The binder covered a helical surface of phosphoribosyl-ATP pyrophosphatase from Rhodobacterales. This surface began with a run of acidic side chains, continued through a hydrophobic patch of isoleucine and alanine, and ended at a lysine.

The target sequence was: MKIDDLFQVVEDRAKSDPELSWTAQLLSQGSDKCAEKFGEEAIEIIIEAAKKNKAGLIREAADLLYHFVVMLHSNGVKLSDITDELESRKSKSGIEEKKSRIAQ

The starting design, a minibinder of 76 residues, was: SNLTPRQRAARRAIAIFQRLHARAQRRLNQYEAADRGEEEDPEITNISPEQNRGVRQALRAVLASLRRRIRANARV

On the binder's first helix, R12, R19, R23 and R27 formed salt bridges along the target's acidic run of D32, E36, E40 and E44, while I16, L20 and Y31 added packing. The second helix lay against target I46, I47, A50 and K51, and the connecting loop also reached K51. All structures and binding effects described here were computed rather than measured, and may be mistaken.

## Design 1: L20→F/A24→K

Both substitutions enlarged side chains on the first helix, where L20 rested against target G39, E40 and I43, and A24 only grazed I43. The variant scored far below the starting design and could not be placed on the target with confidence. Crowding near target I43 was a possible cause, although neither substitution could be singled out.

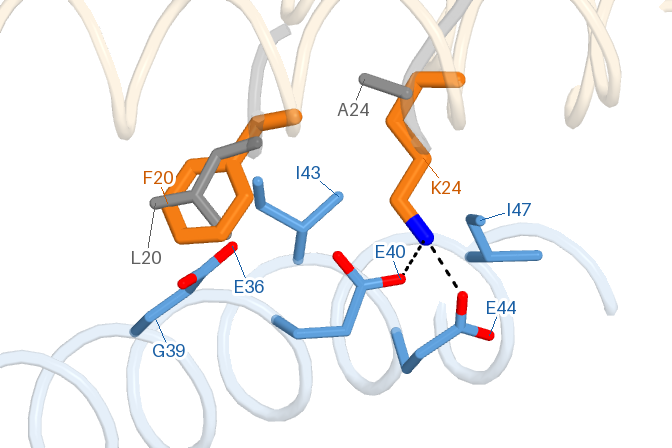
Binder L20→F/A24→K is shown near target G39, E40 and I43, with old side chains in gray, new ones in orange and target residues in blue. Here and below, any dashes link polar atoms that lie close in one sampled model; the text goes by what most predictions agree on, which may be fewer bonds.

## Design 2: I47→Q/V62→Y

Binder I47, in the loop, lay against target K51, and V62, on the second helix, met target I46. Predicted affinity fell when they were replaced, so the starting sequence remained the working design. No reliable pose emerged to show whether the polar glutamine or the bulky tyrosine was responsible.

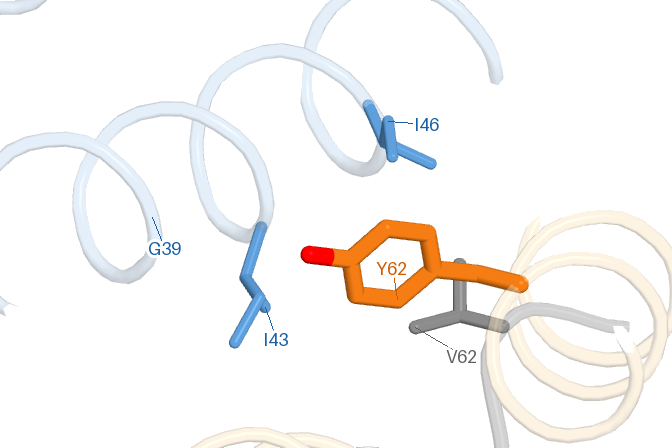
Binder V62→Y is shown with target G39, I43 and I46.

## Design 3: R12→L/I16→M

Early in the first helix, R12 paired with target D32, and I16 touched both D32 and E36. The substitutions left predicted binding about the same. L12 made only glancing contact with target D32, while M16 settled against A35 and E36. The salt bridge therefore seemed dispensable, unless the methionine compensated for it. The working design was kept.

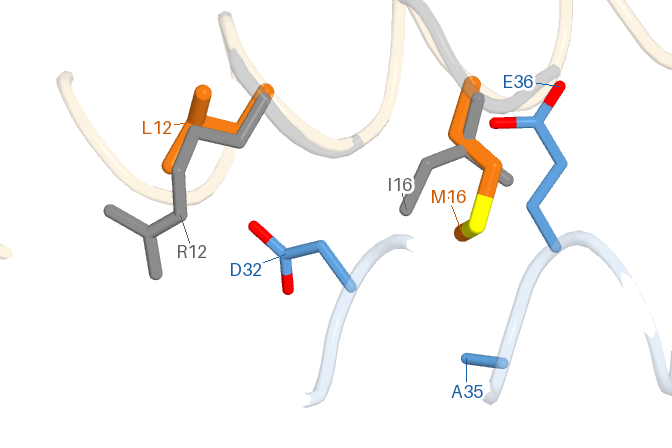
Binder R12→L/I16→M is shown with target D32, A35 and E36.

## Design 4: R23→Y/G54→A

Binder R23 formed salt bridges with target E40 and E44, while G54, on the second helix, scarcely reached target A50. This variant came out ahead in the prediction and became the working design.

Y23 lay across target E40, I43 and E44 and hydrogen-bonded to E44, and A54 packed against target A50. Contact with target E36 was gained by binder L20 and lost by I16. Tyrosine plausibly suited this boundary between acidic and hydrophobic surface because it offered both a ring for packing and a hydroxyl for bonding. Alanine may have filled a small gap and steadied its helix, but the two contributions were not separated.

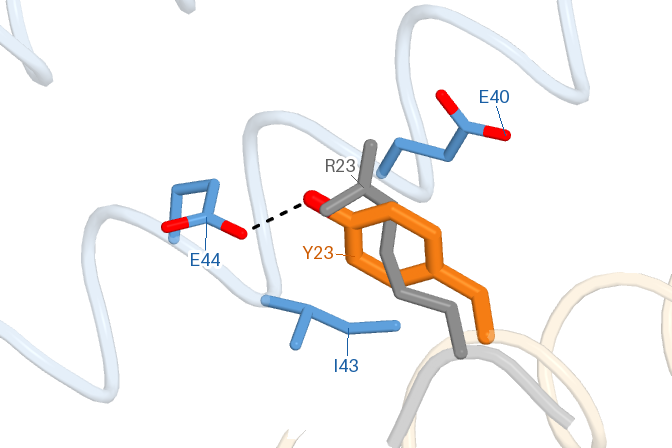
Binder R23→Y is shown with target E40, I43 and E44.

## Design 5: Y23→H/Y31→A

Two binder tyrosines were replaced: Y23, over target E40, I43 and E44, and Y31, which now touched target I47 and K51 and hydrogen-bonded to the lysine. The change was predicted to weaken binding. H23 retained target I43 and the hydrogen bond to E44 but no longer packed against either glutamate, and A31 made no lasting contact. Reduced aromatic coverage probably outweighed the new contacts of binder I16 with target E36 and binder A24 with target I43.

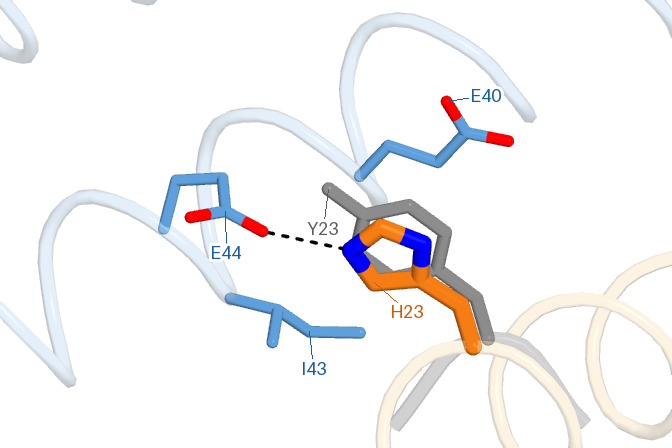
Binder Y23→H is shown beside target E40, I43 and E44.

## Design 6: R19→D/Y23→R

This design reversed the charge of R19, the salt-bridge partner of target E36, and restored arginine where Y23 covered target E40, I43 and E44. Predicted affinity fell sharply. R23 recovered its salt bridges, but D19 placed a negative charge beside target E36, which also lost contact with binder L20. Repulsion was a likely cause, perhaps compounded by removal of the tyrosine.

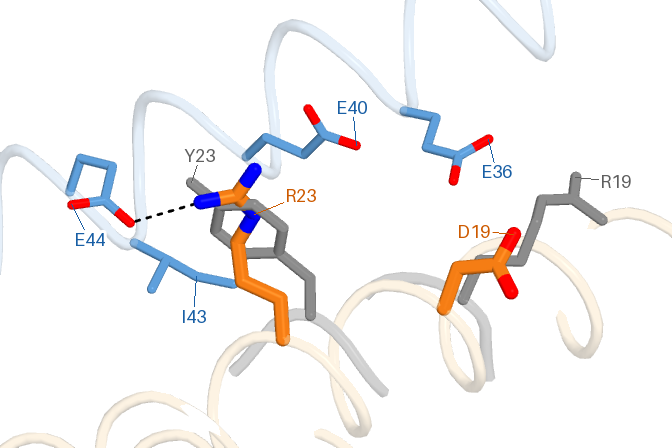
Binder R19→D/Y23→R is shown with target E36, E40, I43 and E44.

## Design 7: Y23→H/A58→L

Histidine again replaced the tyrosine spanning target E40, I43 and E44, while leucine replaced A58, which lightly brushed target I46 and A50. The pair scored below the working design. H23 showed the same reduced packing as before. L58 reached target I46, but binder V62 lost that contact and Y31 lost its hold on target K51. Although binder I16 regained target E36, the larger leucine may have displaced as much packing as it supplied.

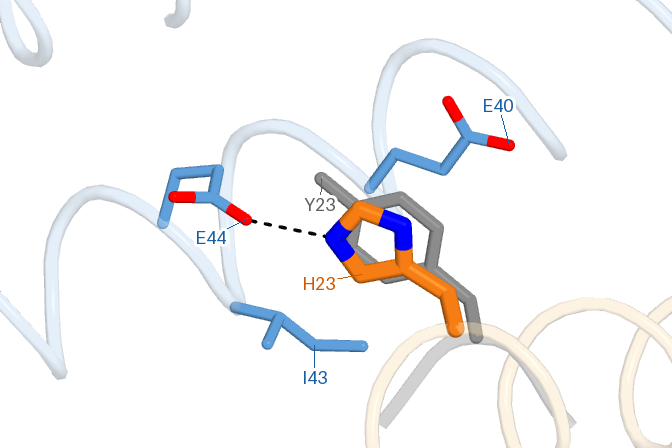
Binder Y23→H is drawn against target E40, I43 and E44.

## Design 8: I16→H/L20→R

Polar side chains replaced I16, which touched target D32, and L20, which covered target E36, G39, E40 and I43. The variant came out behind in the prediction. H16 hydrogen-bonded to target D32 and R20 to the backbone of E36, but R20 no longer packed against E40 or I43. Binder R12 also lost its salt bridge, and R19 its packing against target E36. The new hydrogen bonds apparently did not repay these losses, even with positive charge added near an acidic surface.

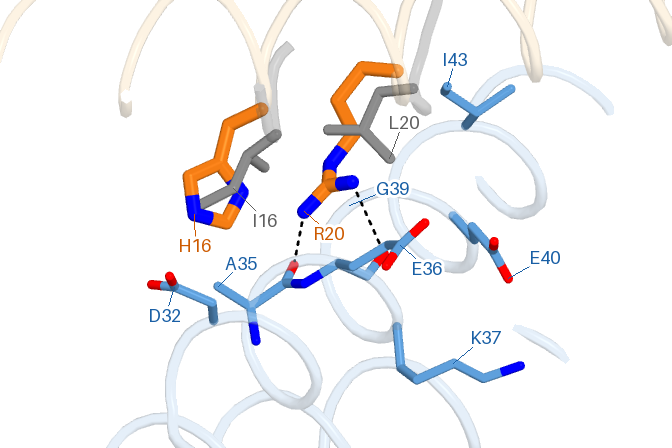
Binder I16→H/L20→R is shown near target D32, E36, G39, E40 and I43.

## Design 9: Y23→E/I47→H

Binder Y23 hydrogen-bonded to target E44 and covered E40 and I43, while binder I47 leaned on target K51. Replacing them was predicted to weaken binding greatly. E23 still touched target I43 but brought a like charge close to E44, and H47 had no stable partner on the target. Both repulsion and lost loop packing could have contributed.

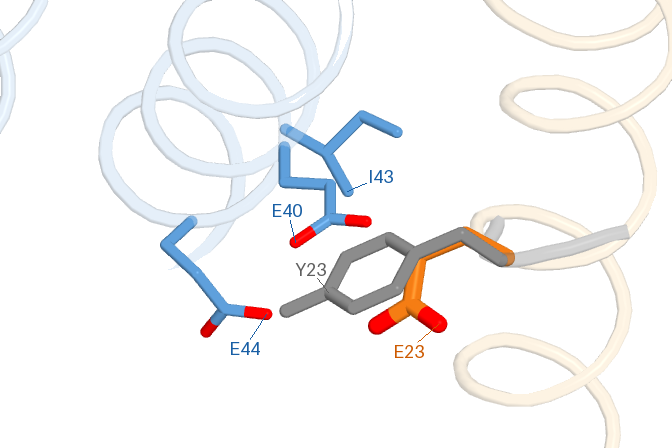
Binder Y23→E is shown with target E40, I43 and E44.

## Design 10: R12→H/R19→M

These substitutions removed the arginines paired with target D32 and E36. Predicted affinity fell. H12 made no persistent contact, M19 touched target E36 without a salt bridge, and binder L20 lost contact with E36. Since R12 had been replaced without evident cost in design 3, the charge at position 19 seemed the more important loss.

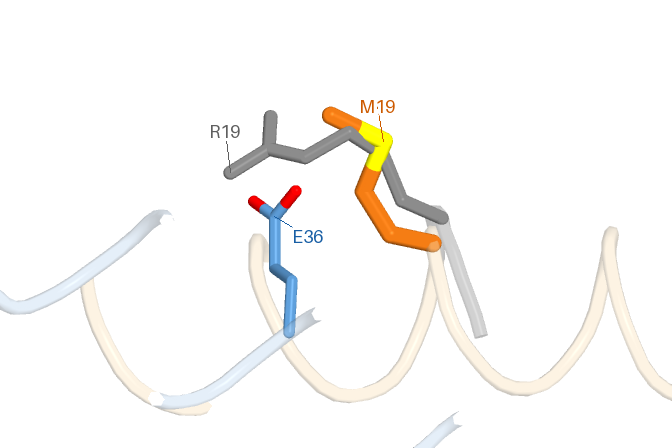
Binder R19→M is shown beside target E36.

## Design 11: E43→G/R56→I

In the binder loop, E43 made a backbone hydrogen bond to target K51 and a salt bridge with target R59. R56, on the second helix, had no regular contact with the target. The variant scored about level with the working design and was not carried forward. G43 preserved the hydrogen bond, which needed no side chain, suggesting that the lost salt bridge had contributed little.

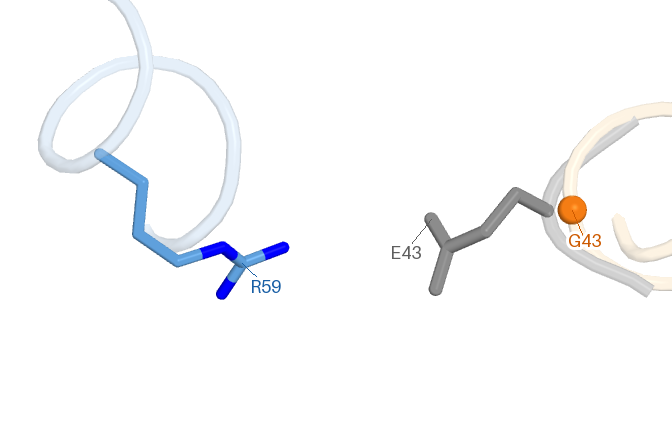
Binder E43→G is shown beside target R59.

## Design 12: P49→D/R69→L

Neither P49 nor R69, both on the binder's second helix, touched the target consistently. Predicted affinity rose with their replacement, and this variant became the working design. D49 and L69 likewise stayed off the interface, and the only gain was renewed packing of binder I16 against target E36. The contacts did not readily explain the improvement, although an effect on the binder's own fold or charge was possible.

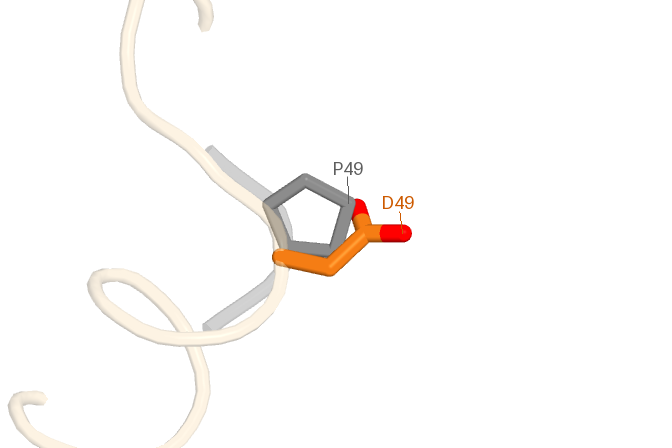
Binder P49→D is shown with no target residue near enough to be drawn.

## Design 13: Y23→R/A24→T

Two neighbours on the first helix were changed: Y23, lying across target E40, I43 and E44, and A24, just within reach of I43. The result came out far behind in the prediction. R23 formed salt bridges with both glutamates but gave up packing against target I43 and E44, and binder L20 lost target E36. T24 still only skimmed target I43. Charge pairing may have been a poor exchange for the ring, though threonine, whose branched side chain is less favorable in helices, could also have been responsible.

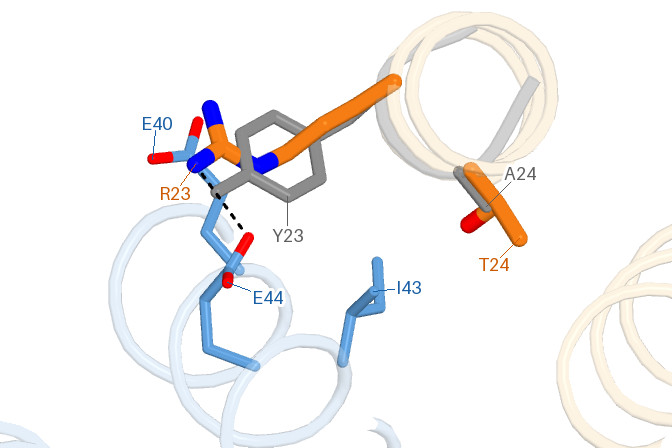
Binder Y23→R/A24→T is shown with target E40, I43 and E44.

## Design 14: I47→Q/V55→W

Binder I47 touched target K51 from the loop, and V55, on the second helix, sat against target I47 and K51. This pair scored far below the working design. No dependable pose was obtained, so the new contacts were unknown. Tryptophan may have been too large for the valine's space, but I47→Q had also accompanied the decline in design 2.

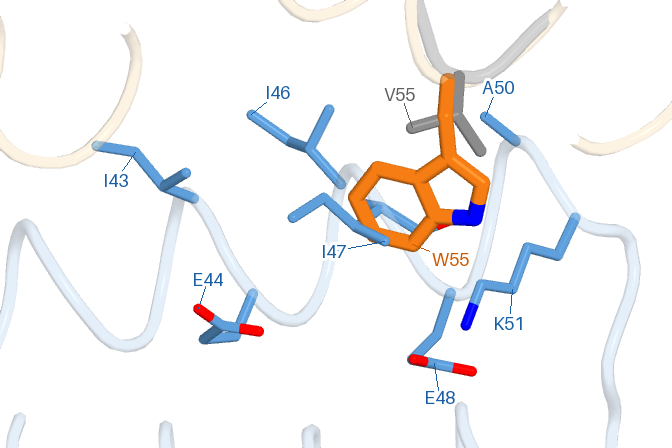
Binder V55→W, laid onto the earlier design's pose, is shown near target I46, I47, A50 and K51.

## Design 15: A24→T/I47→L

Threonine again replaced A24 at the edge of target I43, and leucine replaced the loop isoleucine beside target K51. Predicted affinity fell steeply. The new residues kept much the same contacts, but binder L20 lost target I43, and both Y31 and the E43 backbone lost their hydrogen bonds to target K51. Small changes in shape thus appeared to disturb neighbouring interactions. A24→T was common to this large decline and that of design 13, but was never tested alone.

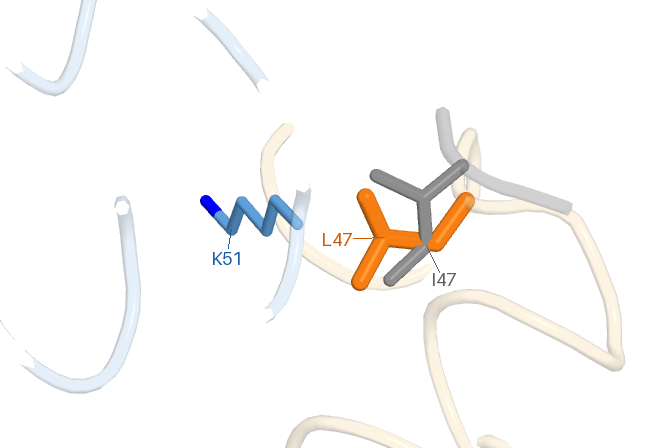
Binder I47→L is shown beside target K51.

## Design 16: L20→E/E43→D

Binder L20 covered target E36, G39, E40 and I43, and binder E43 held target K51 through its backbone. The substitutions were predicted to weaken binding. D43 kept the backbone bond. E20 hydrogen-bonded to the backbone of target E40, but sat near its negative charge and lost contact with I43, while binder V55 parted from target K51. As position 43 had tolerated glycine, the acid at position 20 was the likelier cause.

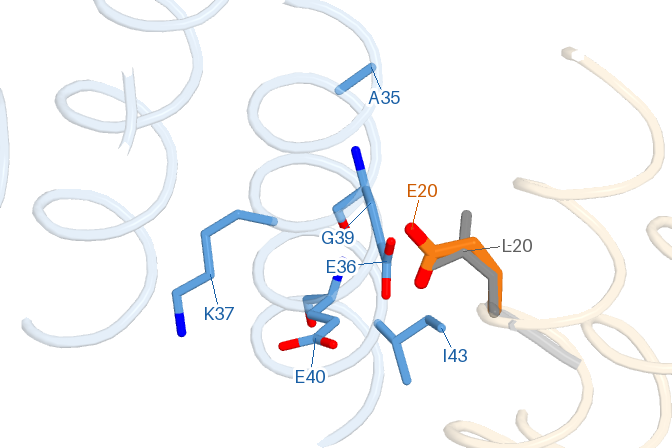
Binder L20→E is shown near target E36, G39, E40 and I43.

## Design 17: I16→L/Q51→E

Binder I16 rested on target D32 and E36, and Q51, on the second helix, hydrogen-bonded to the backbone of target K51. Predicted affinity was essentially unchanged, and the working design was retained. L16 packed against target A35 and E36, as methionine had, while E51 lost the hydrogen bond and kept only slight contact with the lysine. Both positions seemed tolerant, unless opposing effects cancelled.

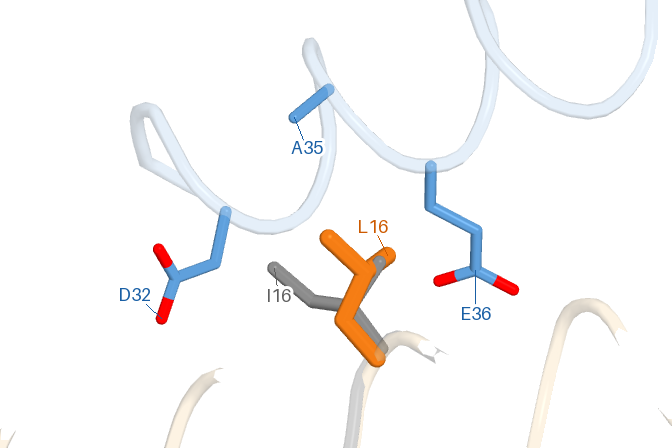
Binder I16→L is shown with target D32, A35 and E36.

## What the predictions favored

Design 12 was the best overall. It carried R23→Y/G54→A together with P49→D/R69→L, scored far above the starting design, and had a confidently predicted interface.

Its sequence was: SNLTPRQRAARRAIAIFQRLHAYAQRRLNQYEAADRGEEEDPEITNISDEQNRAVRQALRAVLASLRRLIRANARV

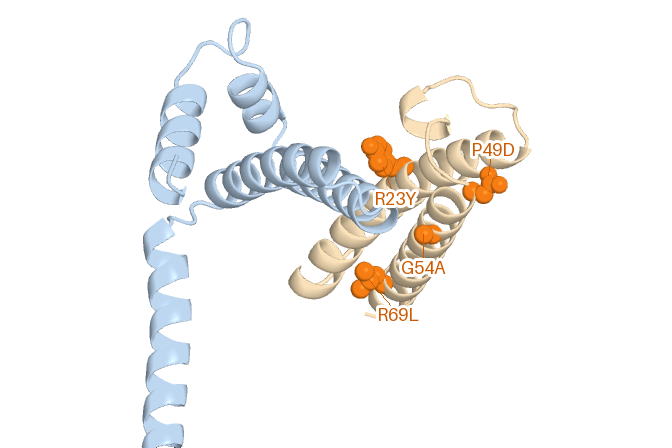
The final complex is shown with the target in pale blue, the binder in pale orange and the side chains that differ from the start as orange spheres.

Because substitutions came in pairs, preferences at single positions remained inferences. Along the target's acidic run, the predictions favored arginine at binder position 19 opposite E36, leucine at 20 over G39 and I43, and tyrosine at 23 to combine packing with a hydrogen bond to E44. Over the hydrophobic patch and target K51, they favored tyrosine at binder position 31, isoleucine at 47, and compact side chains in A54 and V55. Binder R27, L59 and V62 completed the interface, although the first two were never varied. D49 and L69 were favored together, for no clear structural reason.

Binder positions 12, 43, 51 and 56 appeared more permissive, and position 16 accepted methionine or leucine. The predictions disfavored designs with acids at binder positions 19, 20 or 23, anything larger than alanine tried at 24, any tested replacement of the loop I47, or added bulk at 20, 55, 58 or 62. Despite the target's acidity, they favored close packing over further arginines at positions 20 and 23, with positive charge on either side of that packed centre.